Engineer: An arginine salt-bridged to the binder stands out in this largely hydrophobic site. The target is a family 3 extracellular solute-binding protein from Enterobacterales, and the design is a 74-residue minibinder.

Target: MVQAKDFGTLKFATEAAYPPFNQSTPSGKIVGYEPDMVAELAKRAGFKYEIVAQKWSGLIPGLADGKYDAVVDAVTVTPKREEVVDFTHQYTVSVSGFVTLKGSAVDTLPGNGEVVQATDEAGMNKAIDALKAKFKGKTIAVQVATIQADFLNKYLGDVATIRTYQAGPETFADQLNGRVDAVMASRTNLNAYVKKHADTVNSTGYGFVGGVLG

Starting binder: RFYPFVFDEELFEFLEGMSPEERRAFLKDSQNSMLLSERISKFFSKAEFDALVEEYVKRYKEKVKNGGDFDFDR

Backbone model:
């Protein structure tokens, strides 16, 4: 059994805006899968901890600057990120996908039930060609500095307007108000959003695995 | 069979048609992890903390595989 060397307090940082992994309650408590994991780790290893909220765009820089000891924000392991921070053993995997407005021209997208690996050139070419046809002239919202933002800029930026936001909930707000046609994000996070707004938005189309850096 | 390591039912169903080796290769670049600073050394080596996370994931997978409750009540 691993035990802490020091009785000091470990400081974890998270976005607190990425359900079901992490989220602030109305009272300001940070809850979700990752706070529960941290609590269990603390219990087993006998360490004290705190979890603080930090904007996504500042999480990796703040960690590198020593502002906190660890980050839990469902961060995708990529070669670029590995150059500047260390990752633990993975605790989940993710797929990226789209949510669209019901009744719109993009209400359904090609590829439902299919998942494409980003290094599968033929599969990617087929999926991207089909998505380009649907997204021509449309606006897609995405959170800044994410693997999904990189994906959109590389593959769809020549046919669609890519609008970036500091946090995922901002993309959802603009979609619900009709200001963007689609949102791309982790499908796990999108599914929580769709569940709350099933009359208005639709999870649809290809899923994608793997990061793409443009 | 994949269990709660995959929090997306459609992805889970898609992967069920693959061998374990195919699934590992397919998901190689899709992993989500905790990030550590050098400050962690006040408490643990990186290897010790990594082992804590790995053991947590193993227990979580077994709990859900066996139909147990995973306590998210906080």
């Amino acid at each position: 059994m691993v035990q802490a060397k020091d009785f000091g307090t470990l400081k974890f940082a998270t976005e607190a805006a990425y359900p079901p992994f992490n989220q602030s309650t109305p009272s300001g408590k940070i809850v979700g899968y990752e706070p529960d994991m941290v609590a269990e780790l603390a219990k087993r290893a006998g360490f004290k901890y705190e979890i603080v909220a930090q904007k996504w765009s500042g999480l990796i820089p703040g960690l590198a600057d020593g502002k906190y000891d660890a980050v839990v924000d469902a961060v995708t392991v990529t070669p670029k990120r590995e150059e500047v921070v260390d990752f633990t053993h993975q605790y989940t995997v993710s797929v990226s996908g789209f949510v669209t407005l019901k009744g719109s021209a993009v209400d359904t997208l090609p590829g439902n039930g299919e998942v494409v690996q980003a290094t599968d050139e033929a599969g990617m070419n087929k999926a991207i060609d089909a998505l380009k046809a649907k997204f021509k002239g449309k606006t897609i919202a995405v959170q800044v500095a994410t693997i999904q933002a990189d994906f959109l800029n590389k593959y769809l930026g020549d046919v669609a307007t890519i609008r970036t936001y500091q946090a995922g909930p901002e993309t959802f707000a603009d979609q619900l108000n009709g200001r963007v046609d689609a949102v791309m994000a982790s499908r796990t996070n999108l599914n929580a959003y769709v569940k709350k707004h099933a009359d208005t938005v639709n999870s649809t189309g290809y899923g994608f695995v793997g990061g793409v850096l443009g | 069979r994949f269990y709660p390591f995959v929090f997306d039912e459609e992805l889970f169903e898609f992967l069920e048609g693959m061998s374990p080796e195919e699934r590992r290769a397919f998901l190689k670049d899709s992993q989500n992890s905790m990030l550590l600073s050098e400050r962690i050394s006040k408490f643990f080596s990186k290897a010790e903390f990594d082992a804590l996370v790995e053991e947590y994931v193993k227990r979580y997978k077994e709990k859900v595989k066996n139909g147990g409750d995973f306590d998210f009540d906080r």

Analyst: That is target Arg187, paired with binder Asp8 and Glu10. The binder's loop from Ser30 to Ser37 hydrogen-bonds along the target's backbone, while its helices cover nearby nonpolar patches. All structures and binding changes here are computed predictions, with nothing measured in a lab. Each candidate makes substitutions in the best binder so far, the incumbent, and is compared with it.

Engineer: Up, down or flat: how does Gly17→Glu + Ser33→Gly + Tyr56→Phe affect binding?

Analyst: Predicted binding is far down, so the start remains the incumbent. Originally, Gly17 has no steady contact, Ser33 lies against target Phe87 and bonds to the Val75 and Thr88 backbone, and Tyr56 meets target Tyr33, Met37 and Glu40. The candidate cannot be placed reliably, and no single substitution can be blamed.

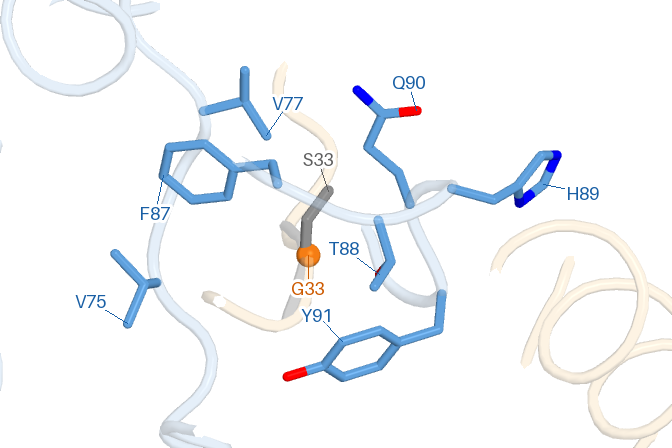
Ser33→Gly, with the old side chain gray, the new orange, and target residues including Val75, Phe87 and Thr88 blue. In every panel, a dashed line is a polar contact in that particular model; the discussion ignores those that don't recur across predictions.

Engineer: Does Gln31→Pro + Ser33→Gly + Phe43→Tyr improve or worsen binding?

Analyst: It worsens predicted binding and is dropped. Pro31 keeps the backbone bond to target Val77, and Tyr43 reaches target Phe7 as well as Leu10. Gly33, lacking serine's side chain, loses target Phe87 and Thr88. Binder Ser30 also loses its backbone bond to target Ser94, so the loop may sit less well.

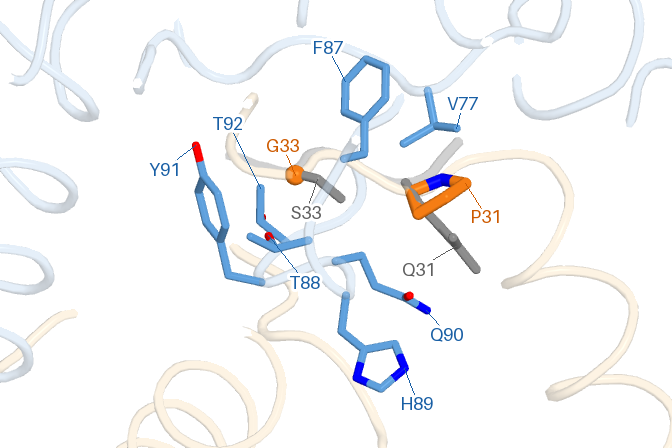
Ser33→Gly and Gln31→Pro near target Val77, Phe87, Thr88 and Gln90.

Engineer: Does Tyr56→Phe + Phe72→Val + Arg74→Leu improve recognition of the target?

Analyst: No, modelled recognition worsens, and the incumbent stays. Phe56 keeps the tyrosine's partners, target Tyr33, Met37 and Glu40. Neither tail position had a steady contact, and now Val72 only grazes target Asp36. These contacts don't explain the decline.

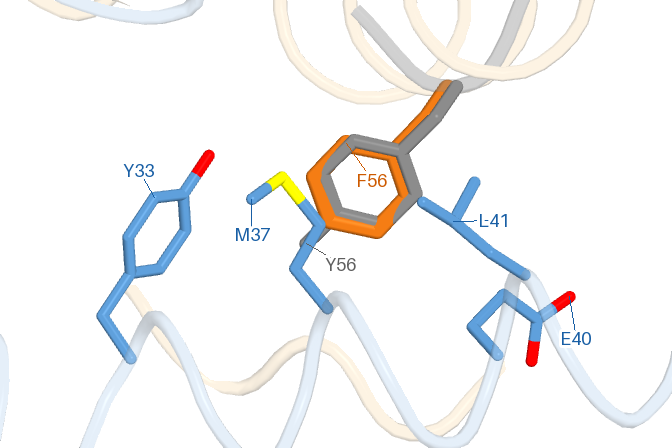
Tyr56→Phe beside target Tyr33, Met37 and Glu40.

Engineer: Does Phe43→Leu + Phe44→Leu + Tyr56→Phe sacrifice, preserve or add binding strength?

Analyst: It sacrifices much of the predicted strength and is set aside. Leu43 keeps target Leu10 and adds Lys5 and Phe7, while Phe56 adds target Asp36. But where Phe44 spanned target Val2, Ala4, Ala45 and Phe47, Leu44 reaches only Ala45. The pose shifts, and binder Ser30, Asp50 and Val53 lose contacts, which may matter more than any one side chain.

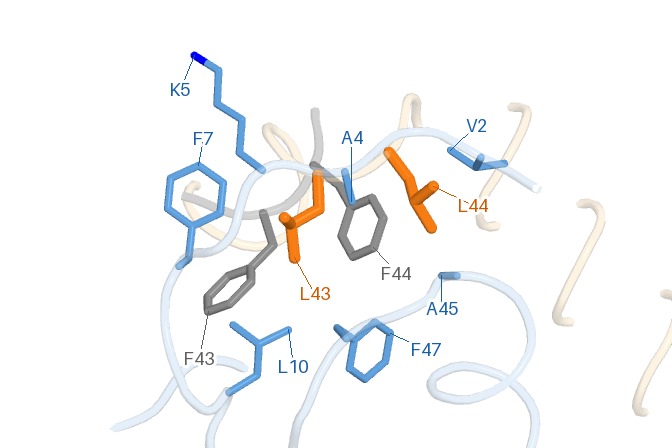
Phe43→Leu and Phe44→Leu among target Phe7, Leu10, Ala45 and Phe47.

Engineer: Would I welcome or regret ordering Ile40→Leu?

Analyst: Probably regret it: predicted binding is far worse, so isoleucine stays. Both residues touch target Leu10 from the binder's third helix. Moving the side chain's branch point may spoil the fit, but the contacts show no clear cause.

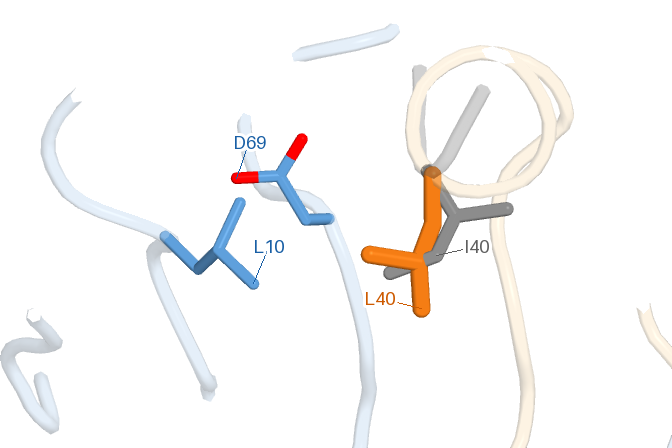
Ile40→Leu beside target Leu10 and Asp69.

Engineer: Does Phe14→Tyr enhance binding?

Analyst: No, it reduces computed binding and isn't kept. Either ring rests on target Val115 from the first helix. The added hydroxyl finds no target partner here, but no lost contact accounts for the result.

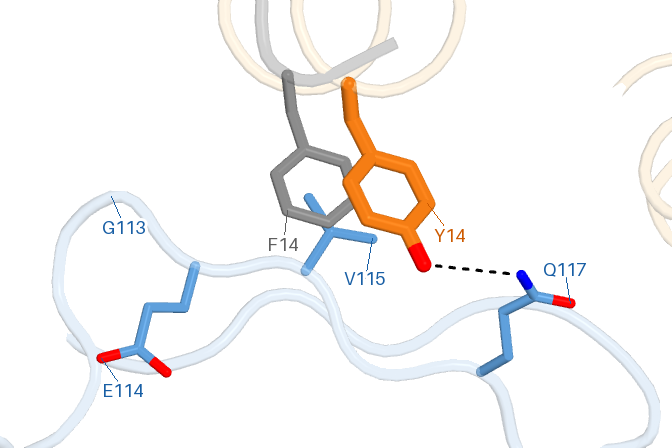
Phe14→Tyr near target Glu114, Val115 and Gln117.

Engineer: Up, down or flat for Ser33→Gly + Ser41→Gln + Phe44→Val?

Analyst: Up, in the prediction, making this the incumbent. Ser41 had no steady contact, whereas the longer glutamine hydrogen-bonds to target Asp86. Gly33 keeps only its backbone bond to target Val75, and Val44 gives up broad packing to brush target Phe7 and Phe47. Binder Pro4 also settles against target Gln90, Thr92 and Val93. The new hydrogen bond plausibly helps, but the credit belongs to the set.

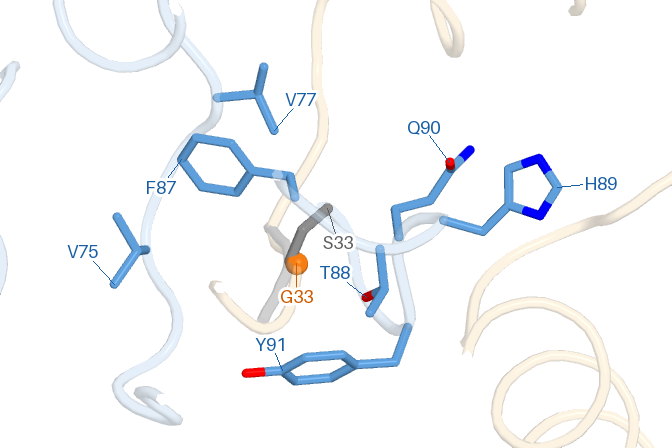
Ser33→Gly beside target Val75, Phe87 and Thr88.

Engineer: Can you tell me whether Phe72→Thr improves or worsens binding?

Analyst: Neither; it is predicted to be about neutral, and Phe72 stays. In this incumbent the ring touches target Pro20, while threonine has no lasting contact. Binder Pro4 loses its packing as Ala25 and Phe26 gain backbone bonds to target Gln117. The tail contact seems dispensable.

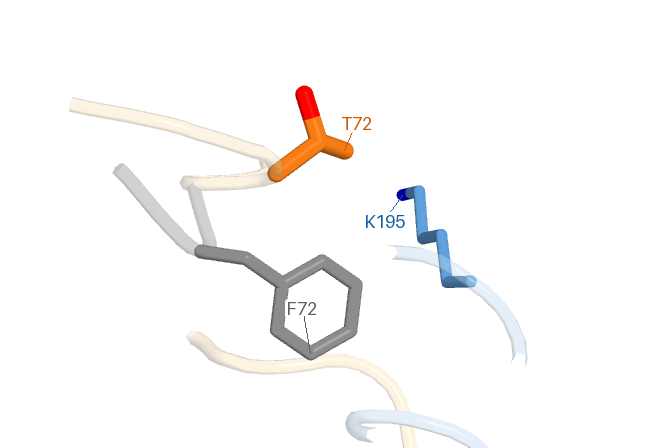
Phe72→Thr near target Lys195, with the old binder laid onto the new pose.

Engineer: Does Asn32→Glu confer improved recognition?

Analyst: Yes, predicted recognition improves, and this becomes the incumbent. Glu32, in the central loop, keeps the hydrogen bond to target Thr76 and the backbone pairing with Tyr91 and Thr92. It trades asparagine's bonds to the backbone of target Ala74 and Ser94 for one to the Ser94 side chain, and adds packing against Thr76 and Ser94. A longer reach and a carboxylate probably suit those hydroxyls. Elsewhere, binder Tyr3 engages target Gly32 and Tyr33 as binder Pro4 lets go.

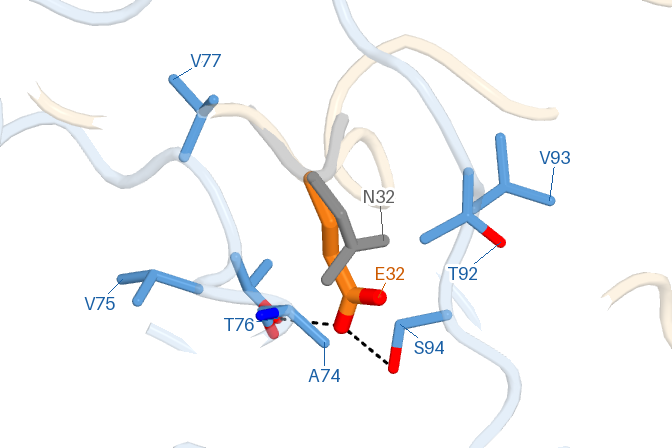
Asn32→Glu among target Ala74, Thr76, Thr92 and Ser94.

Engineer: On this incumbent, does Phe14→Tyr sacrifice binding strength?

Analyst: No, computed strength is about preserved, though the incumbent stands. The ring again rests on target Val115. Binder Leu11 and Leu27 gain target Val93, while binder Val6 loses a bond to target Thr92. The hydroxyl's cost apparently depends on the rest of the design.

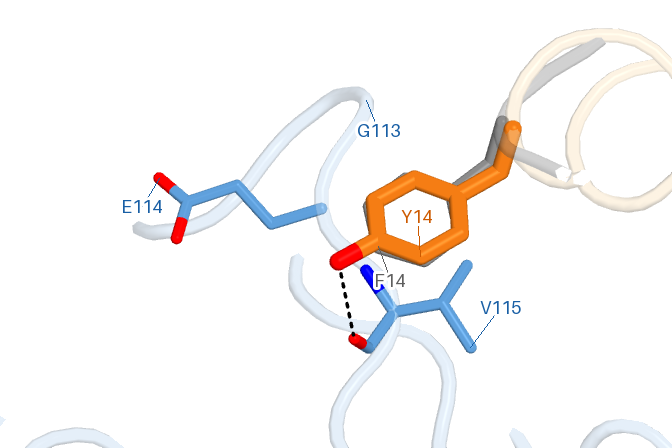
Phe14→Tyr near target Gly113, Glu114 and Val115.

Engineer: Does Ala25→Ile enhance binding?

Analyst: No, it reduces predicted binding, so alanine stays. From the second helix, Ala25 only skims target Gln117, while isoleucine presses against target Val93 and Val115. However, the binder's N-terminal contacts rearrange, and its Tyr3 loses target Gly32 and Tyr33. The extra bulk may cost more elsewhere than it gains locally.

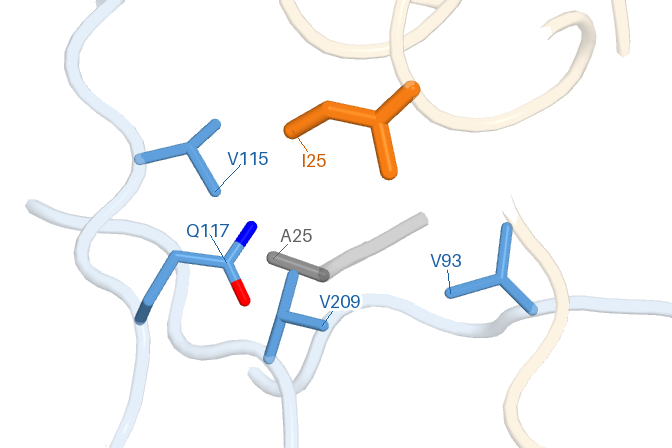
Ala25→Ile near target Val93, Val115 and Gln117, with the old binder laid onto the new pose.

Engineer: Would I welcome or regret ordering Leu11→Val + Ser30→Gln + Glu54→Ser?

Analyst: Probably regret it; expected binding gets worse, and none is kept. Gln30 retains target Ser94 and Val209, and Ser54 retains target His89. The shorter Val11 holds target Val95 but loses Val115, as do binder Phe14 and Phe26. A loosened hydrophobic cluster is a plausible cause, though no substitution is isolated.

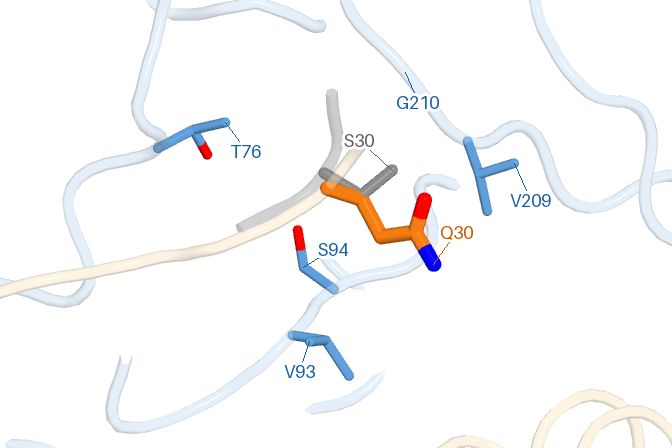
Ser30→Gln beside target Ser94, Val209 and Gly210.

Engineer: Up, down or flat for Pro4→Lys + Phe14→Tyr + Leu35→Ala?

Analyst: Down, as modelled, leaving the incumbent in place. Position 4 has no steady contact either way, and Tyr14 gains a bond to the backbone of target Val115. Leu35 filled a pocket of target Ile60, Leu63, Val71, Val75, Val85 and Phe87; alanine keeps the backbone bond to Val71 but packs only against Phe87. The emptied pocket is a likely contributor, although binder Tyr3 also loses its hold.

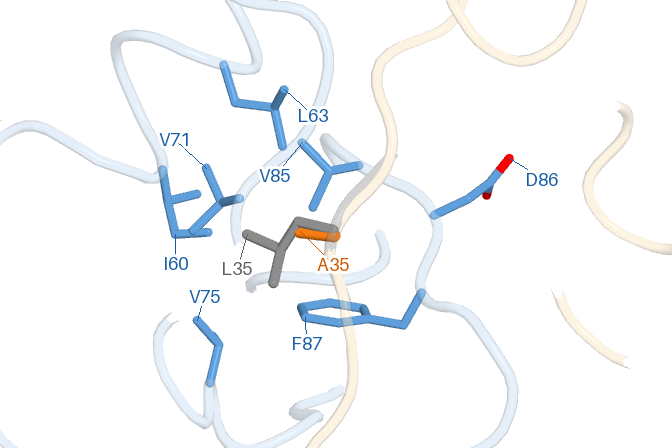
Leu35→Ala among target Ile60, Leu63, Val71 and Phe87.

Engineer: Does Phe14→Tyr + Asp29→Gly + Tyr56→Phe improve or worsen binding?

Analyst: Neither; the prediction is roughly level, and the incumbent holds. Tyr14 again bonds to target Val115, Gly29 only brushes target Gly210 and nearby residues where aspartate packed, and Phe56 keeps its partners and adds target Asp36. The hydroxyl at binder position 56 looks unnecessary in this combination.

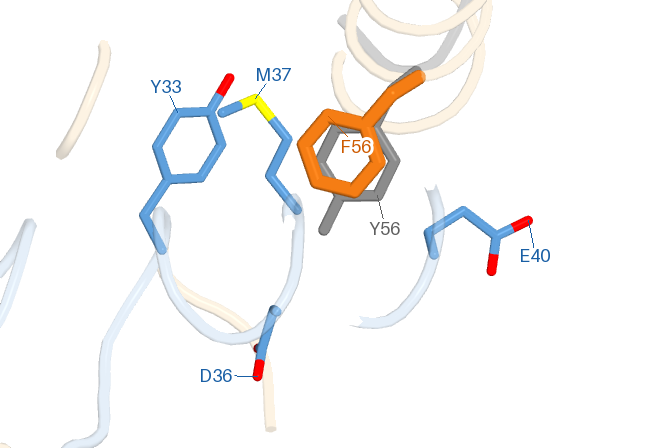
Tyr56→Phe beside target Tyr33, Asp36, Met37 and Glu40.

Engineer: Does Gln31→Pro alone improve recognition?

Analyst: No, predicted recognition worsens sharply, so glutamine stays. Proline keeps the backbone bond to target Val77 and the contact with Gln90, even adding packing against Val77. Farther off, binder Val6 loses target Pro20 and Thr92, and binder Leu11 loses target Val115. Local contacts don't explain the drop; perhaps proline's rigid ring strains the loop.

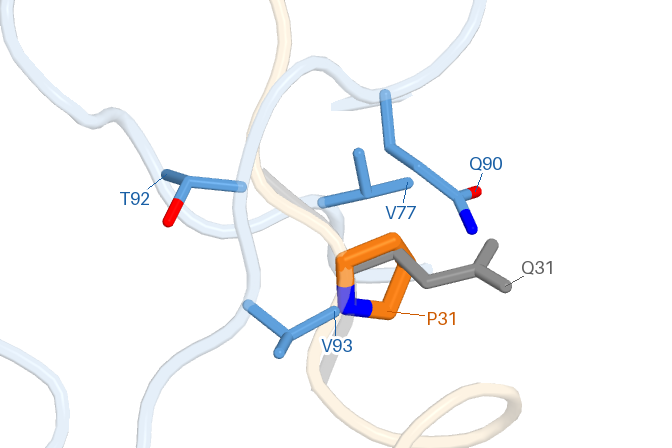
Gln31→Pro near target Val77, Gln90 and Thr92.

Engineer: Does Leu35→Ile + Tyr56→Lys + Val57→Met sacrifice, preserve or add strength?

Analyst: A great deal of predicted strength is sacrificed, and the candidate is dropped. No dependable pose emerges. Isoleucine changes the shape offered to the leucine's pocket, lysine puts a charge where a ring covered target Tyr33 and Met37, and methionine lengthens the residue that met target Tyr91. Any of these could contribute.

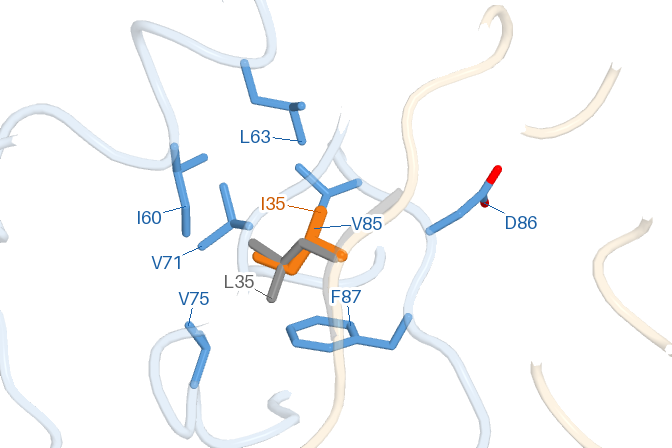
Leu35→Ile among target Ile60, Leu63, Val71 and Phe87.

Engineer: Does Asp8→Asn + Met34→Phe + Val57→Ser enhance binding?

Analyst: No, it greatly reduces predicted binding, and the incumbent stays. Without a trustworthy pose, the reasons are inferences. Asparagine removes a charge paired with target Arg187, phenylalanine may crowd the space where flexible Met34 met target Phe12, Ala70, Val72 and Thr88, and serine offers target Tyr91 less nonpolar surface than valine.

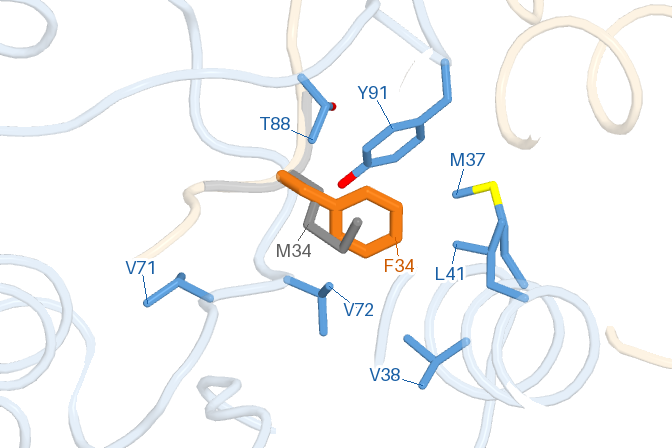
Met34→Phe near target Met37, Leu41, Val72 and Thr88.

Engineer: Which design comes out best overall?

Analyst: The one carrying Asn32→Glu + Ser33→Gly + Ser41→Gln + Phe44→Val. It is predicted to bind far better than the start, with a confidently modelled interface.

Final binder: RFYPFVFDEELFEFLEGMSPEERRAFLKDSQEGMLLSERIQKFVSKAEFDALVEEYVKRYKEKVKNGGDFDFDR

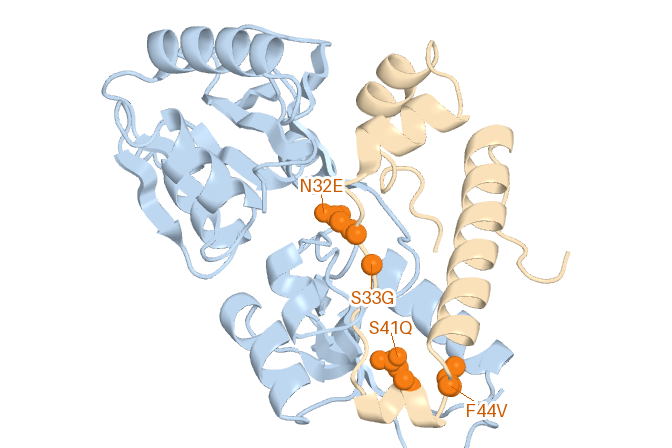
The final complex, with the target pale blue, the binder pale orange and side chains that differ from the start as orange spheres.

Engineer: What does this target want from a binder?

Analyst: The predictions favor a central loop paired with the target's backbone, with Glu32 reaching the hydroxyls of target Thr76 and Ser94. That is the only gain traced to one substitution; Gly33, Gln41 and Val44 are favored as a group. Binder Met34 and Leu35 fill hydrophobic pockets and look worth keeping, though their replacements only appear alongside other changes.

Around the loop, the favored binder has acidic Asp8 and Glu10 facing target Arg187, nonpolar Leu11, Phe14 and Phe26 around target Val115, and Ile40 against target Leu10. Its fourth helix offers an aromatic ring at 56 to target Tyr33 and Met37, and valine at 57 to target Tyr91. Binder position 72 tolerates threonine, while tyrosine at 14 is neutral at best. The predictions argue against proline at 31, leucine at 40 and isoleucine at 25, each of which keeps or adds local contacts yet lowers expected binding.